# Substitutions in a minibinder directed at a Mesorhizobium amidase family protein

The target was an amidase family protein from an unclassified Mesorhizobium.

Target sequence: MQSVRDGLEIILSRLANRAADEKVYVKQYAQAALAAADAADARQRAGVCLGPLDGVVVSIKDLFDVAGEPTRAGSATLAAQDAAIVRRLRQAGAVILGKTNMTEFAFTAIGDNLHYGTPGNAADASLIPGGSSSGAGVAVGEGSSQISIGSDTGGSVRIPASLNGVVGFKPTARRVPLDGAFPLSATLDSIGPLARSVGDCAVADAIMAG

Starting binder sequence: GDDDYVVYTYEVEVNGKKKTVKVPIPKNLDFLKDAEVVVPIPGAKGESLALTEENLGPPEVVSAEELARR

Predicted complex (target, then binder):
Amino acid sequence: MQSVRDGLEIILSRLANRAADEKVYVKQYAQAALAAADAADARQRAGVCLGPLDGVVVSIKDLFDVAGEPTRAGSATLAAQDAAIVRRLRQAGAVILGKTNMTEFAFTAIGDNLHYGTPGNAADASLIPGGSSSGAGVAVGEGSSQISIGSDTGGSVRIPASLNGVVGFKPTARRVPLDGAFPLSATLDSIGPLARSVGDCAVADAIMAG
Amino acid sequence: GDDDYVVYTYEVEVNGKKKTVKVPIPKNLDFLKDAEVVVPIPGAKGESLALTEENLGPPEVVSAEELARR
């Protein structure tokens, strides 16, 4: 059985060998993710499982607070604490690989981003990736994240999921806490997973919803 | 058990051709009460089907282990 760390090292090596014009991840937490993978491997050796996301490589859309960082490119303000879903993913033992690209201002369905560039569609790099959770769709489609967390105000999880050939899961508004997510619409915003299976999405939803 | 899956079979039409789509879904469907879920149609780039409680067909219950072998 492949260790969590060995699997993560393969992913990180693949990402390091990608051309600089690849725009799926705007930030990678390689050292923290390797530490989380080592912890997951240690738990497994001890016969301890924190649940269905223990050791699972996940990514988060570039609008969630991570303590000590600016949430959006160009922000001078550092987040004081992790977004609620980030904290819950860490507590579940997930390996947070990085932040995925999104459409600038989170308002278009085509997946463009003038600041960080536009990632290519996972099924066909010449096609648009959909948005606004553009990097999340590509990350799951290419297999660099098993689960990627996006946000959906008017289709921004479901559209990139469809275009990248993955499952998109939009919980009803207010099911998953929005604390530490950059707001687009307080009444319509929903945080949801993209993954290759409905089961992975359902697991991530349950953990984030608490 | 709670980690069992149900495989649902959908007939869809893509570009005038019928396709059969098999979708493994967790046996516990409580999440569908509080979520909209889209599942990709294999071979139909950019097309998905929406899962609803109303469009679930005859089930085939499959353990997580059996599903992994397929």
């Amino acid at each position: 059985m492949q260790s969590v760390r060995d699997g993560l090292e393969i992913i990180l090596s693949r990402l390091a060998n990608r051309a600089a014009d690849e725009k799926v991840y705007v930030k990678q937490y390689a050292q923290a993710a390797l530490a989380a993978a080592d912890a997951a491997d240690a738990r497994q050796r001890a016969g301890v499982c924190l649940g269905p996301l223990d050791g699972v490589v996940v990514s988060i859309k570039d609008l969630f607070d991570v303590a000590g960082e600016p949430t959006r490119a160009g922000s001078a303000t550092l987040a004081a604490q992790d977004a609620a879903i980030v904290r819950r993913l860490r507590q579940a033992g997930a390996v947070i690989l990085g932040k995925t690209n999104m459409t600038e201002f989170a308002f278009t369905a085509i997946g463009d981003n003038l600041h960080y560039g536009t990632p290519g569609n996972a099924a066909d790099a010449s096609l648009i990736p959909g948005g606004s959770s553009s990097g999340a769709g590509v990350a799951v489609g290419e297999g660099s994240s098993q689960i990627s967390i996006g946000s959906d105000t008017g289709g921004s999880v479901r559209i990139p999921a469809s275009l990248n050939g993955v499952v998109g899961f939009k919980p009803t508004a207010r099911r998953v806490p929005l604390d530490g997510a950059f707001p687009l619409s307080a009444t319509l915003d929903s945080i949801g997973p993209l993954a290759r299976s409905v089961g992975d999405c359902a697991v991530a939803d349950a953990i984030m919803a608490g | 058990g709670d980690d069992d899956y149900v495989v649902y079979t959908y007939e869809v039409e893509v570009n005038g051709k019928k396709k059969t789509v098999k979708v493994p879904i967790p046996k516990n469907l409580d999440f569908l009460k509080d979520a909209e879920v889209v599942v990709p149609i294999p071979g139909a780039k950019g097309e998905s089907l929406a899962l609803t409680e109303e469009n679930l067909g005859p089930p085939e219950v499959v353990s997580a282990e059996e599903l992994a072998r397929r």

All structures and binding outcomes described here were computed rather than measured.

## p.Lys19Phe

Lys19, in the binder's second strand, had no steady contact with the target. Relative to the starting design, p.Lys19Phe strengthened the predicted association, and the variant became the parent. Phe19 made no steady contact either. Elsewhere, Val39 and Ser48 gained packing against target Val167 and Ser162, respectively, while Phe31 lost its hydrophobic contacts. Any benefit was presumably indirect.

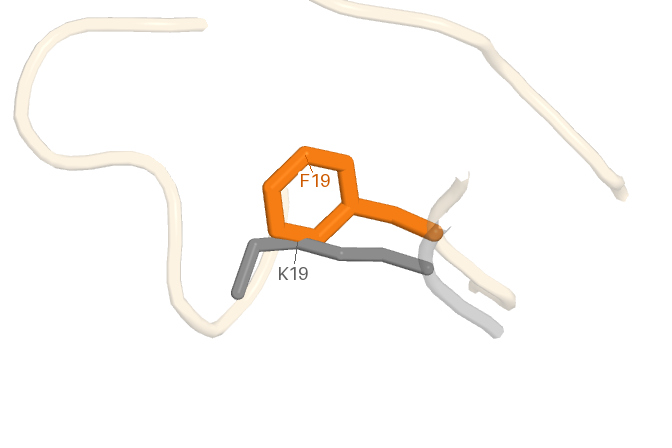
The p.Lys19Phe site, with no target residue near enough to draw; close-ups show the old side chain in gray, the new in orange and target residues in blue. The close-ups each come from a single predicted structure, whose polar contacts are dashed; the text counts only contacts that most of the models share.

## p.Glu47Val

Glu47, in the binder's fourth strand, only grazed target Ser162. The p.Glu47Val variant was predicted to perform far worse than the parent and was dropped. Val47 had no steady contact, and the binder shifted: Asp34 lost its backbone hydrogen bond to target Thr172, although Lys33 formed one instead. A branched side chain here may have disturbed how the binder sat.

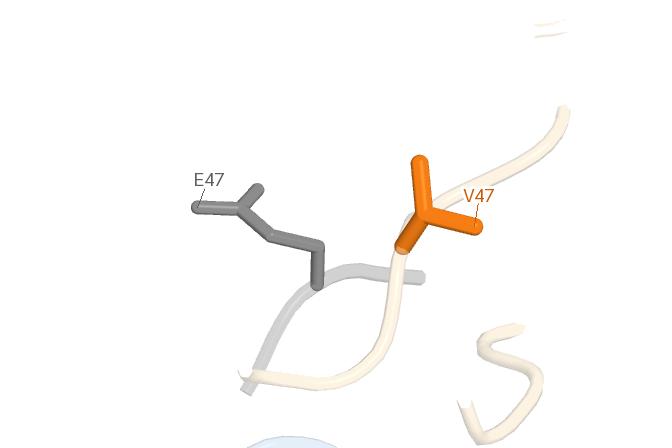
The p.Glu47Val site, with the parent laid onto the new pose and no target residue within drawing range.

## p.Lys45Pro

Binder loop residue Lys45 had formed a salt bridge with target Asp124 in the starting design, but had no steady partner in the parent. With p.Lys45Pro, the modelled hold was neither tighter nor looser, and the parent was retained. Pro45 also lacked steady contacts, suggesting that this loop position needed neither charge nor much flexibility.

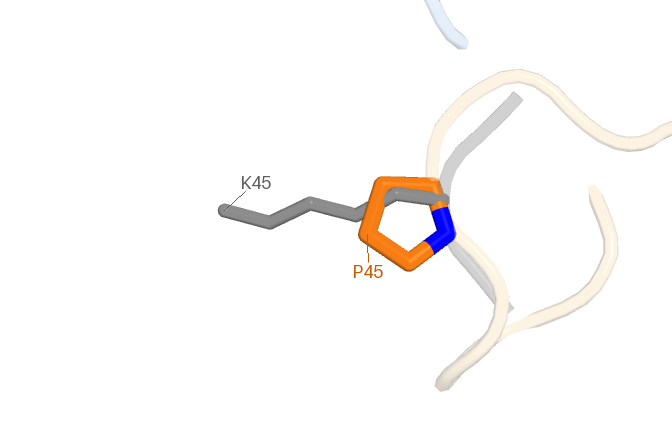
The p.Lys45Pro site, with no target residue close enough to show.

## p.Ser48Gly

Ser48, in the binder's fourth strand, packed against and hydrogen-bonded to target Ser162. The p.Ser48Gly mutation severely hurt predicted binding and was discarded. Gly48 merely brushed Ser162, and binder Pro26 and Val38 each lost some packing. Removing the hydroxyl probably cost the interface a polar anchor.

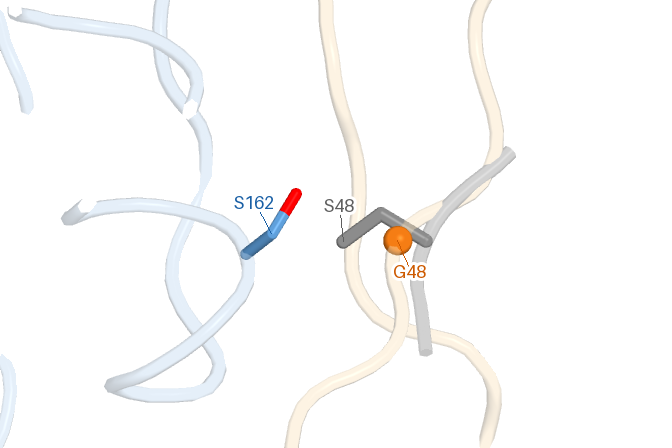
The p.Ser48Gly site beside target Ser162.

## p.Ser48Leu

The same serine, hydrogen-bonded to target Ser162, was next replaced with leucine. Versus the parent, p.Ser48Leu was predicted to bind far worse and was not kept. Leu48 packed against Ser162 but offered no side-chain hydrogen bond, and renewed packing by binder Phe31 did not compensate. Together with the glycine variant, this suggested that the site required a small polar group.

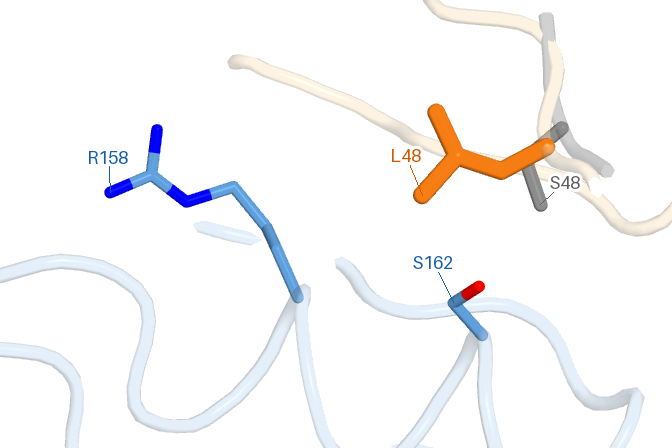
The p.Ser48Leu site with target Arg158 and Ser162.

## p.Leu29Phe

Binder loop residue Leu29 rested against target Phe169 and Ala202. The p.Leu29Phe mutation did not appreciably alter the predicted association, so the parent stood. Phe29 kept those contacts and reached target Val198, which binder Pro26 ceased to touch. The larger ring appeared to redistribute hydrophobic packing without net benefit.

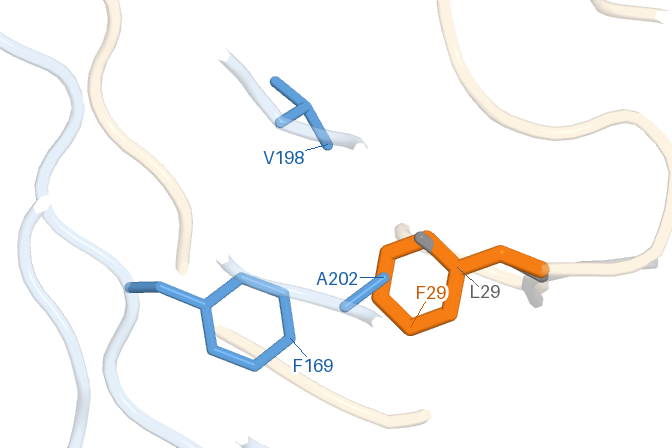
The p.Leu29Phe site with target Phe169, Val198 and Ala202.

## p.Ala35Gln

Ala35, in the loop before the binder's third strand, lay against target Phe169. In the prediction, the p.Ala35Gln variant performed worse than the parent, and it was set aside. Gln35 hydrogen-bonded to the backbone of target Thr172 but no longer packed on Phe169. The close fit of a methyl group was apparently worth more than the new polar contact.

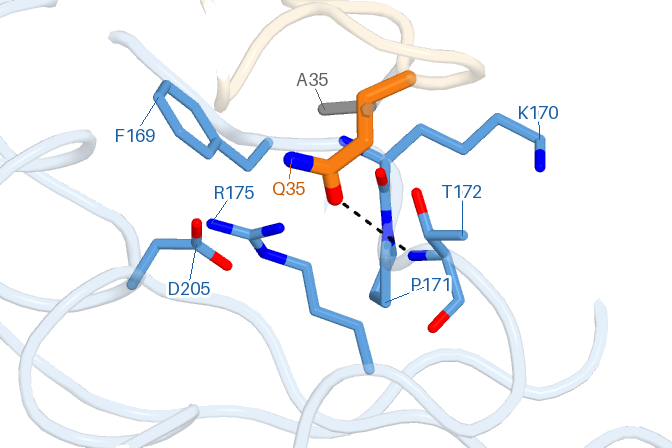
The p.Ala35Gln site among target residues including Phe169, Pro171 and Thr172.

## p.Pro58Lys

Pro58 occupied a binder loop with no steady target contact. After p.Pro58Lys, the computed hold was tighter, and this variant, which also carried Phe19, became the parent. Lys58 did not engage the target, but binder Phe31 regained its packing against target Phe169, Val198 and Ala202. That recovery may have contributed, although the contacts did not reveal how the mutation brought it about.

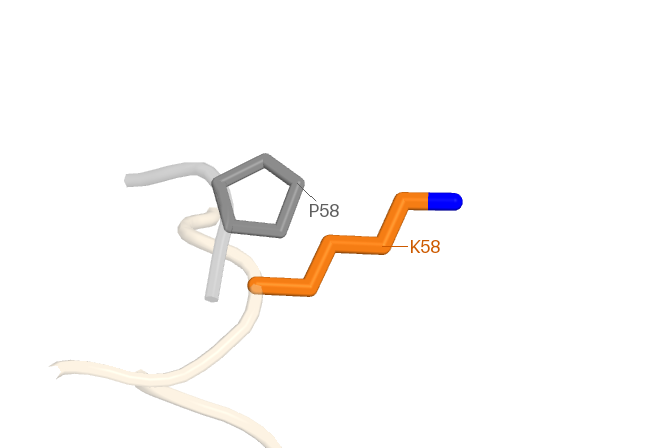
The p.Pro58Lys site, too far from the target for any of its residues to be drawn.

## p.Phe31Glu

Binder loop residue Phe31 now covered the hydrophobic patch formed by target Phe169, Val198 and Ala202. The p.Phe31Glu mutation hurt predicted binding and was rejected. Glu31 left the patch, formed a salt bridge with target Arg175 and lay against target Asp205 and Ala206. Lost nonpolar burial and repulsion from Asp205 probably outweighed the salt bridge.

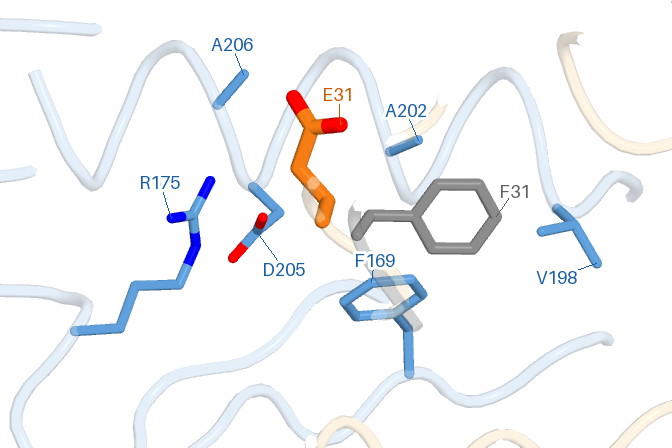
The p.Phe31Glu site with target Phe169, Arg175, Val198, Ala202, Asp205 and Ala206.

## p.Val38Ile

Val38, in the binder's third strand, packed against target Arg158 and Gly168 and shared a backbone hydrogen bond with the latter. Versus the parent, p.Val38Ile was expected to bind about equally well and was not adopted. Ile38 kept the bond and the Arg158 contact, while its other packing moved from Gly168 to target Ser162. The extra carbon seemed to be accommodated without advantage.

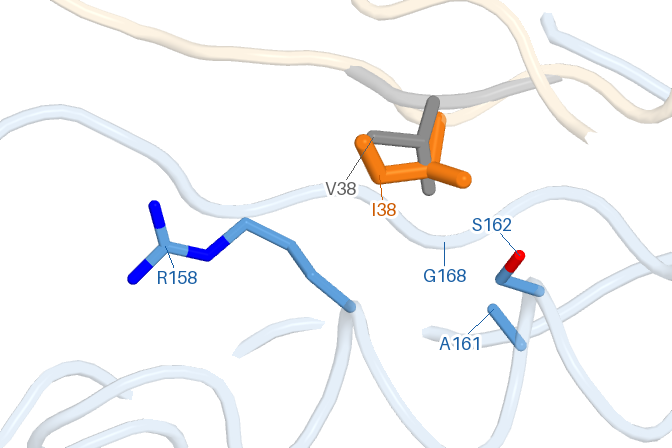
The p.Val38Ile site with target Arg158, Ala161, Ser162 and Gly168.

## p.Pro40Ser

Pro40, further along the same binder strand, nestled against target Gly165, Val166 and Val167. The p.Pro40Ser mutation greatly weakened the predicted association and was discarded. The variant could not be placed reliably on the target, so no new contacts could be assigned. Proline's rigid, nonpolar ring had probably both filled this site and restrained the backbone.

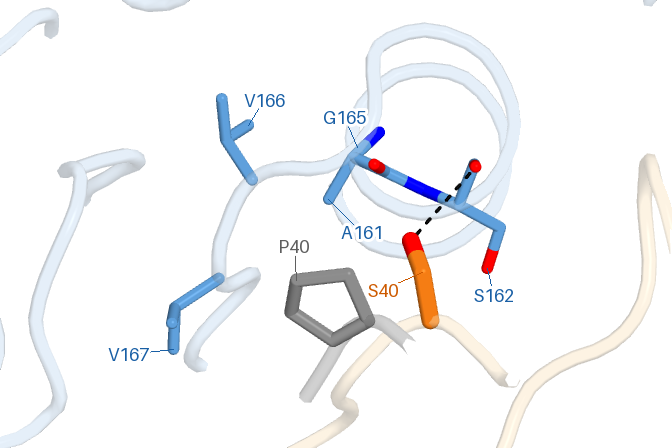
The p.Pro40Ser site with target Ala161, Ser162, Gly165, Val166 and Val167.

## p.Asp34Glu

Binder loop residue Asp34 made a backbone-to-backbone hydrogen bond with target Thr172. The p.Asp34Glu variant was predicted to perform on par with the parent, which was retained. Glu34 preserved the bond and reached target Arg175 to form a salt bridge. Such ion pairs often add little when exposed to water, which may explain the result.

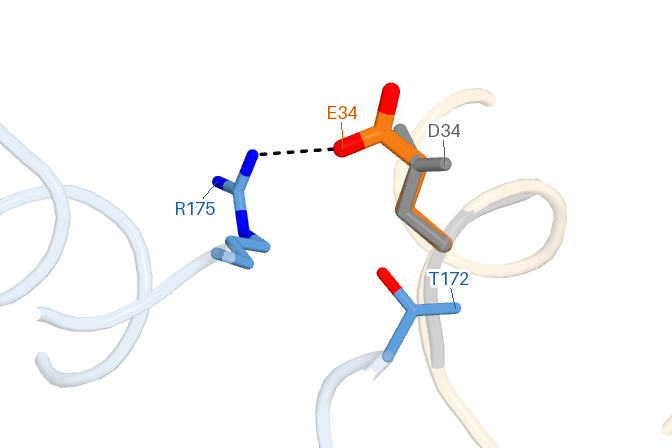
The p.Asp34Glu site with target Thr172 and Arg175.

## p.Val38Thr

Binder Val38, which contacted target Arg158 and Gly168, was also exchanged for the similarly shaped but polar threonine. With p.Val38Thr, the modelled hold was essentially unchanged, and valine remained. Thr38 lost the packing on Gly168 but kept the backbone bond to it and still touched Arg158. As with isoleucine, a β-branched residue that maintained strand pairing appeared sufficient.

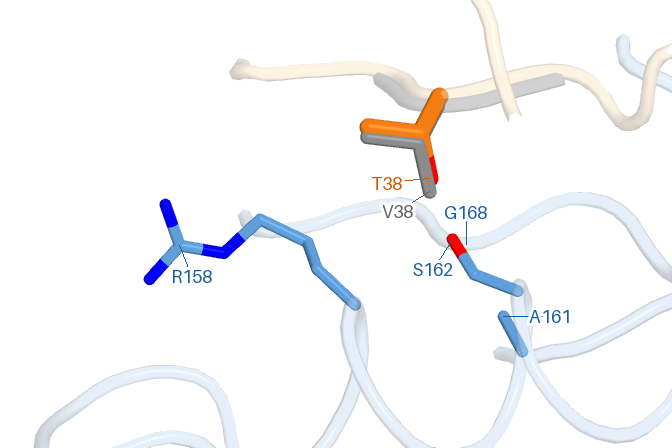
The p.Val38Thr site with target Arg158, Ala161, Ser162 and Gly168.

## p.Val39Pro

Val39, in the binder's third strand, packed against target Val167. The p.Val39Pro mutation was very damaging to predicted binding and was not pursued. No dependable bound arrangement emerged. Proline lacks an amide hydrogen and fits poorly within a β-strand, so it probably distorted the segment that paired with the target.

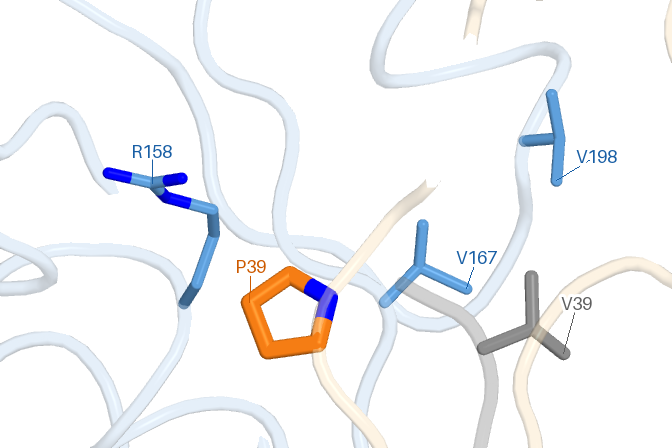
The p.Val39Pro variant laid onto the parent's pose, with target Arg158, Val167 and Val198.

## p.Pro24Ile

Pro24, in the binder's second strand, made only glancing contact with target Val198. Versus the parent, p.Pro24Ile was predicted to bind worse and was dropped. Ile24 touched Val198 just as lightly, so the contacts did not explain the loss. Proline may have helped to shape the binder itself.

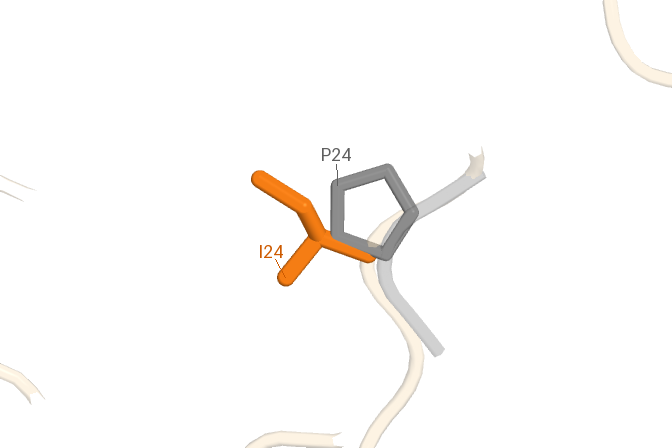
The p.Pro24Ile site, with no target residue near enough to appear.

## p.Glu47Ala

Binder Glu47, still only grazing target Ser162, was shortened to alanine. The p.Glu47Ala mutation strengthened the predicted association and was carried into the new parent. Ala47 itself scarcely touched Ser162, but neighbouring Gly46 gained a backbone hydrogen bond to it. Binder Tyr5 and Ala64 gained packing on target Gly199 and Leu163, respectively, while Ile25 and Pro26 lost contacts. A small side chain may have let this region settle in a way that glutamate and branched valine did not.

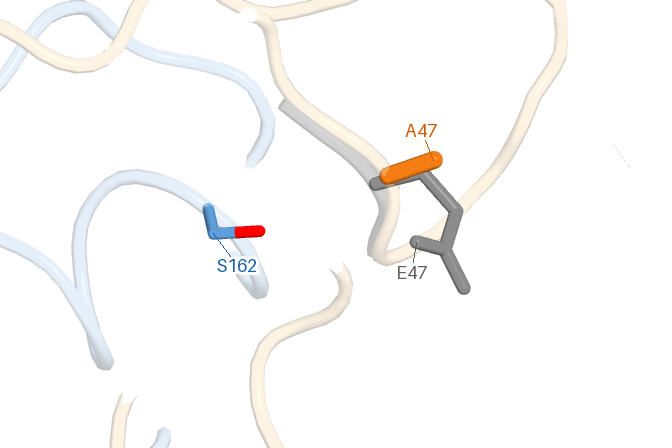
The p.Glu47Ala site beside target Ser162.

## p.Ala35Tyr

In this parent, binder Ala35 packed against target Phe169 and Pro171. The p.Ala35Tyr variant performed far worse in the prediction and was rejected. Tyr35 kept those contacts and added packing and hydrogen bonds with target Arg175 and Asp205. However, binder Phe31 lost target Phe169 and Val198, and Tyr5 lost target Gly199, although other residues partly filled in. As with glutamine, a larger side chain seemed to disrupt the fit around Phe169.

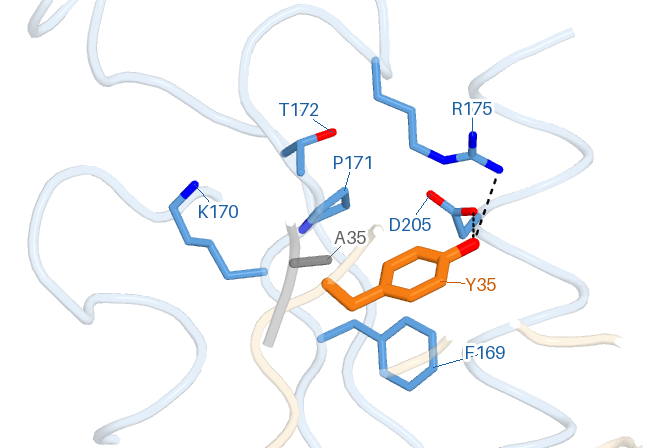
The p.Ala35Tyr site among target residues including Phe169, Pro171, Arg175 and Asp205.

## The resulting design

The best design combined p.Lys19Phe, p.Pro58Lys and p.Glu47Ala. It was predicted to bind far better than the starting design, with a confidently modelled interface.

Final binder sequence: GDDDYVVYTYEVEVNGKKFTVKVPIPKNLDFLKDAEVVVPIPGAKGASLALTEENLGKPEVVSAEELARR

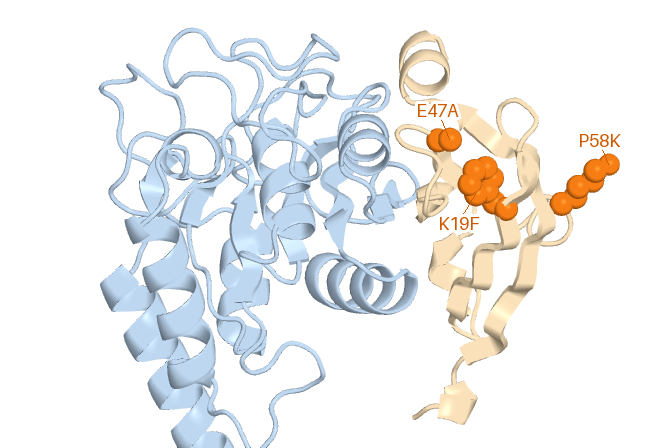
The final complex, with the target in pale blue, the binder in pale orange and the side chains that differ from the start as orange spheres.

## What the predictions favored

The predictions favored a binder strand paired with the target's Gly168–Lys170 segment through the backbones of Val38 and Glu36, with Glu36 also forming a salt bridge to target Arg158. Binder position 38 accepted valine, isoleucine or threonine. Val39 against target Val167 and Pro40 against target Gly165–Val167 supplied nonpolar packing.

On one side of this strand, the patch of target Phe169, Val198 and Ala202 favored a large hydrophobic residue at binder position 31 and a small alanine at 35. On the other, target Ser162 favored a hydrogen-bonding serine at binder position 48, with alanine at 47. Phe19 and Lys58 helped without steady target contacts, for reasons that remained unclear.

The changes to avoid were proline at binder position 39, replacement of Pro40 or Pro24, loss of the Ser48 hydroxyl, valine at 47, bulk at 35 and an acidic residue at 31. New polar contacts with target Arg175 never improved predicted binding, and they did not compensate for disturbed hydrophobic packing.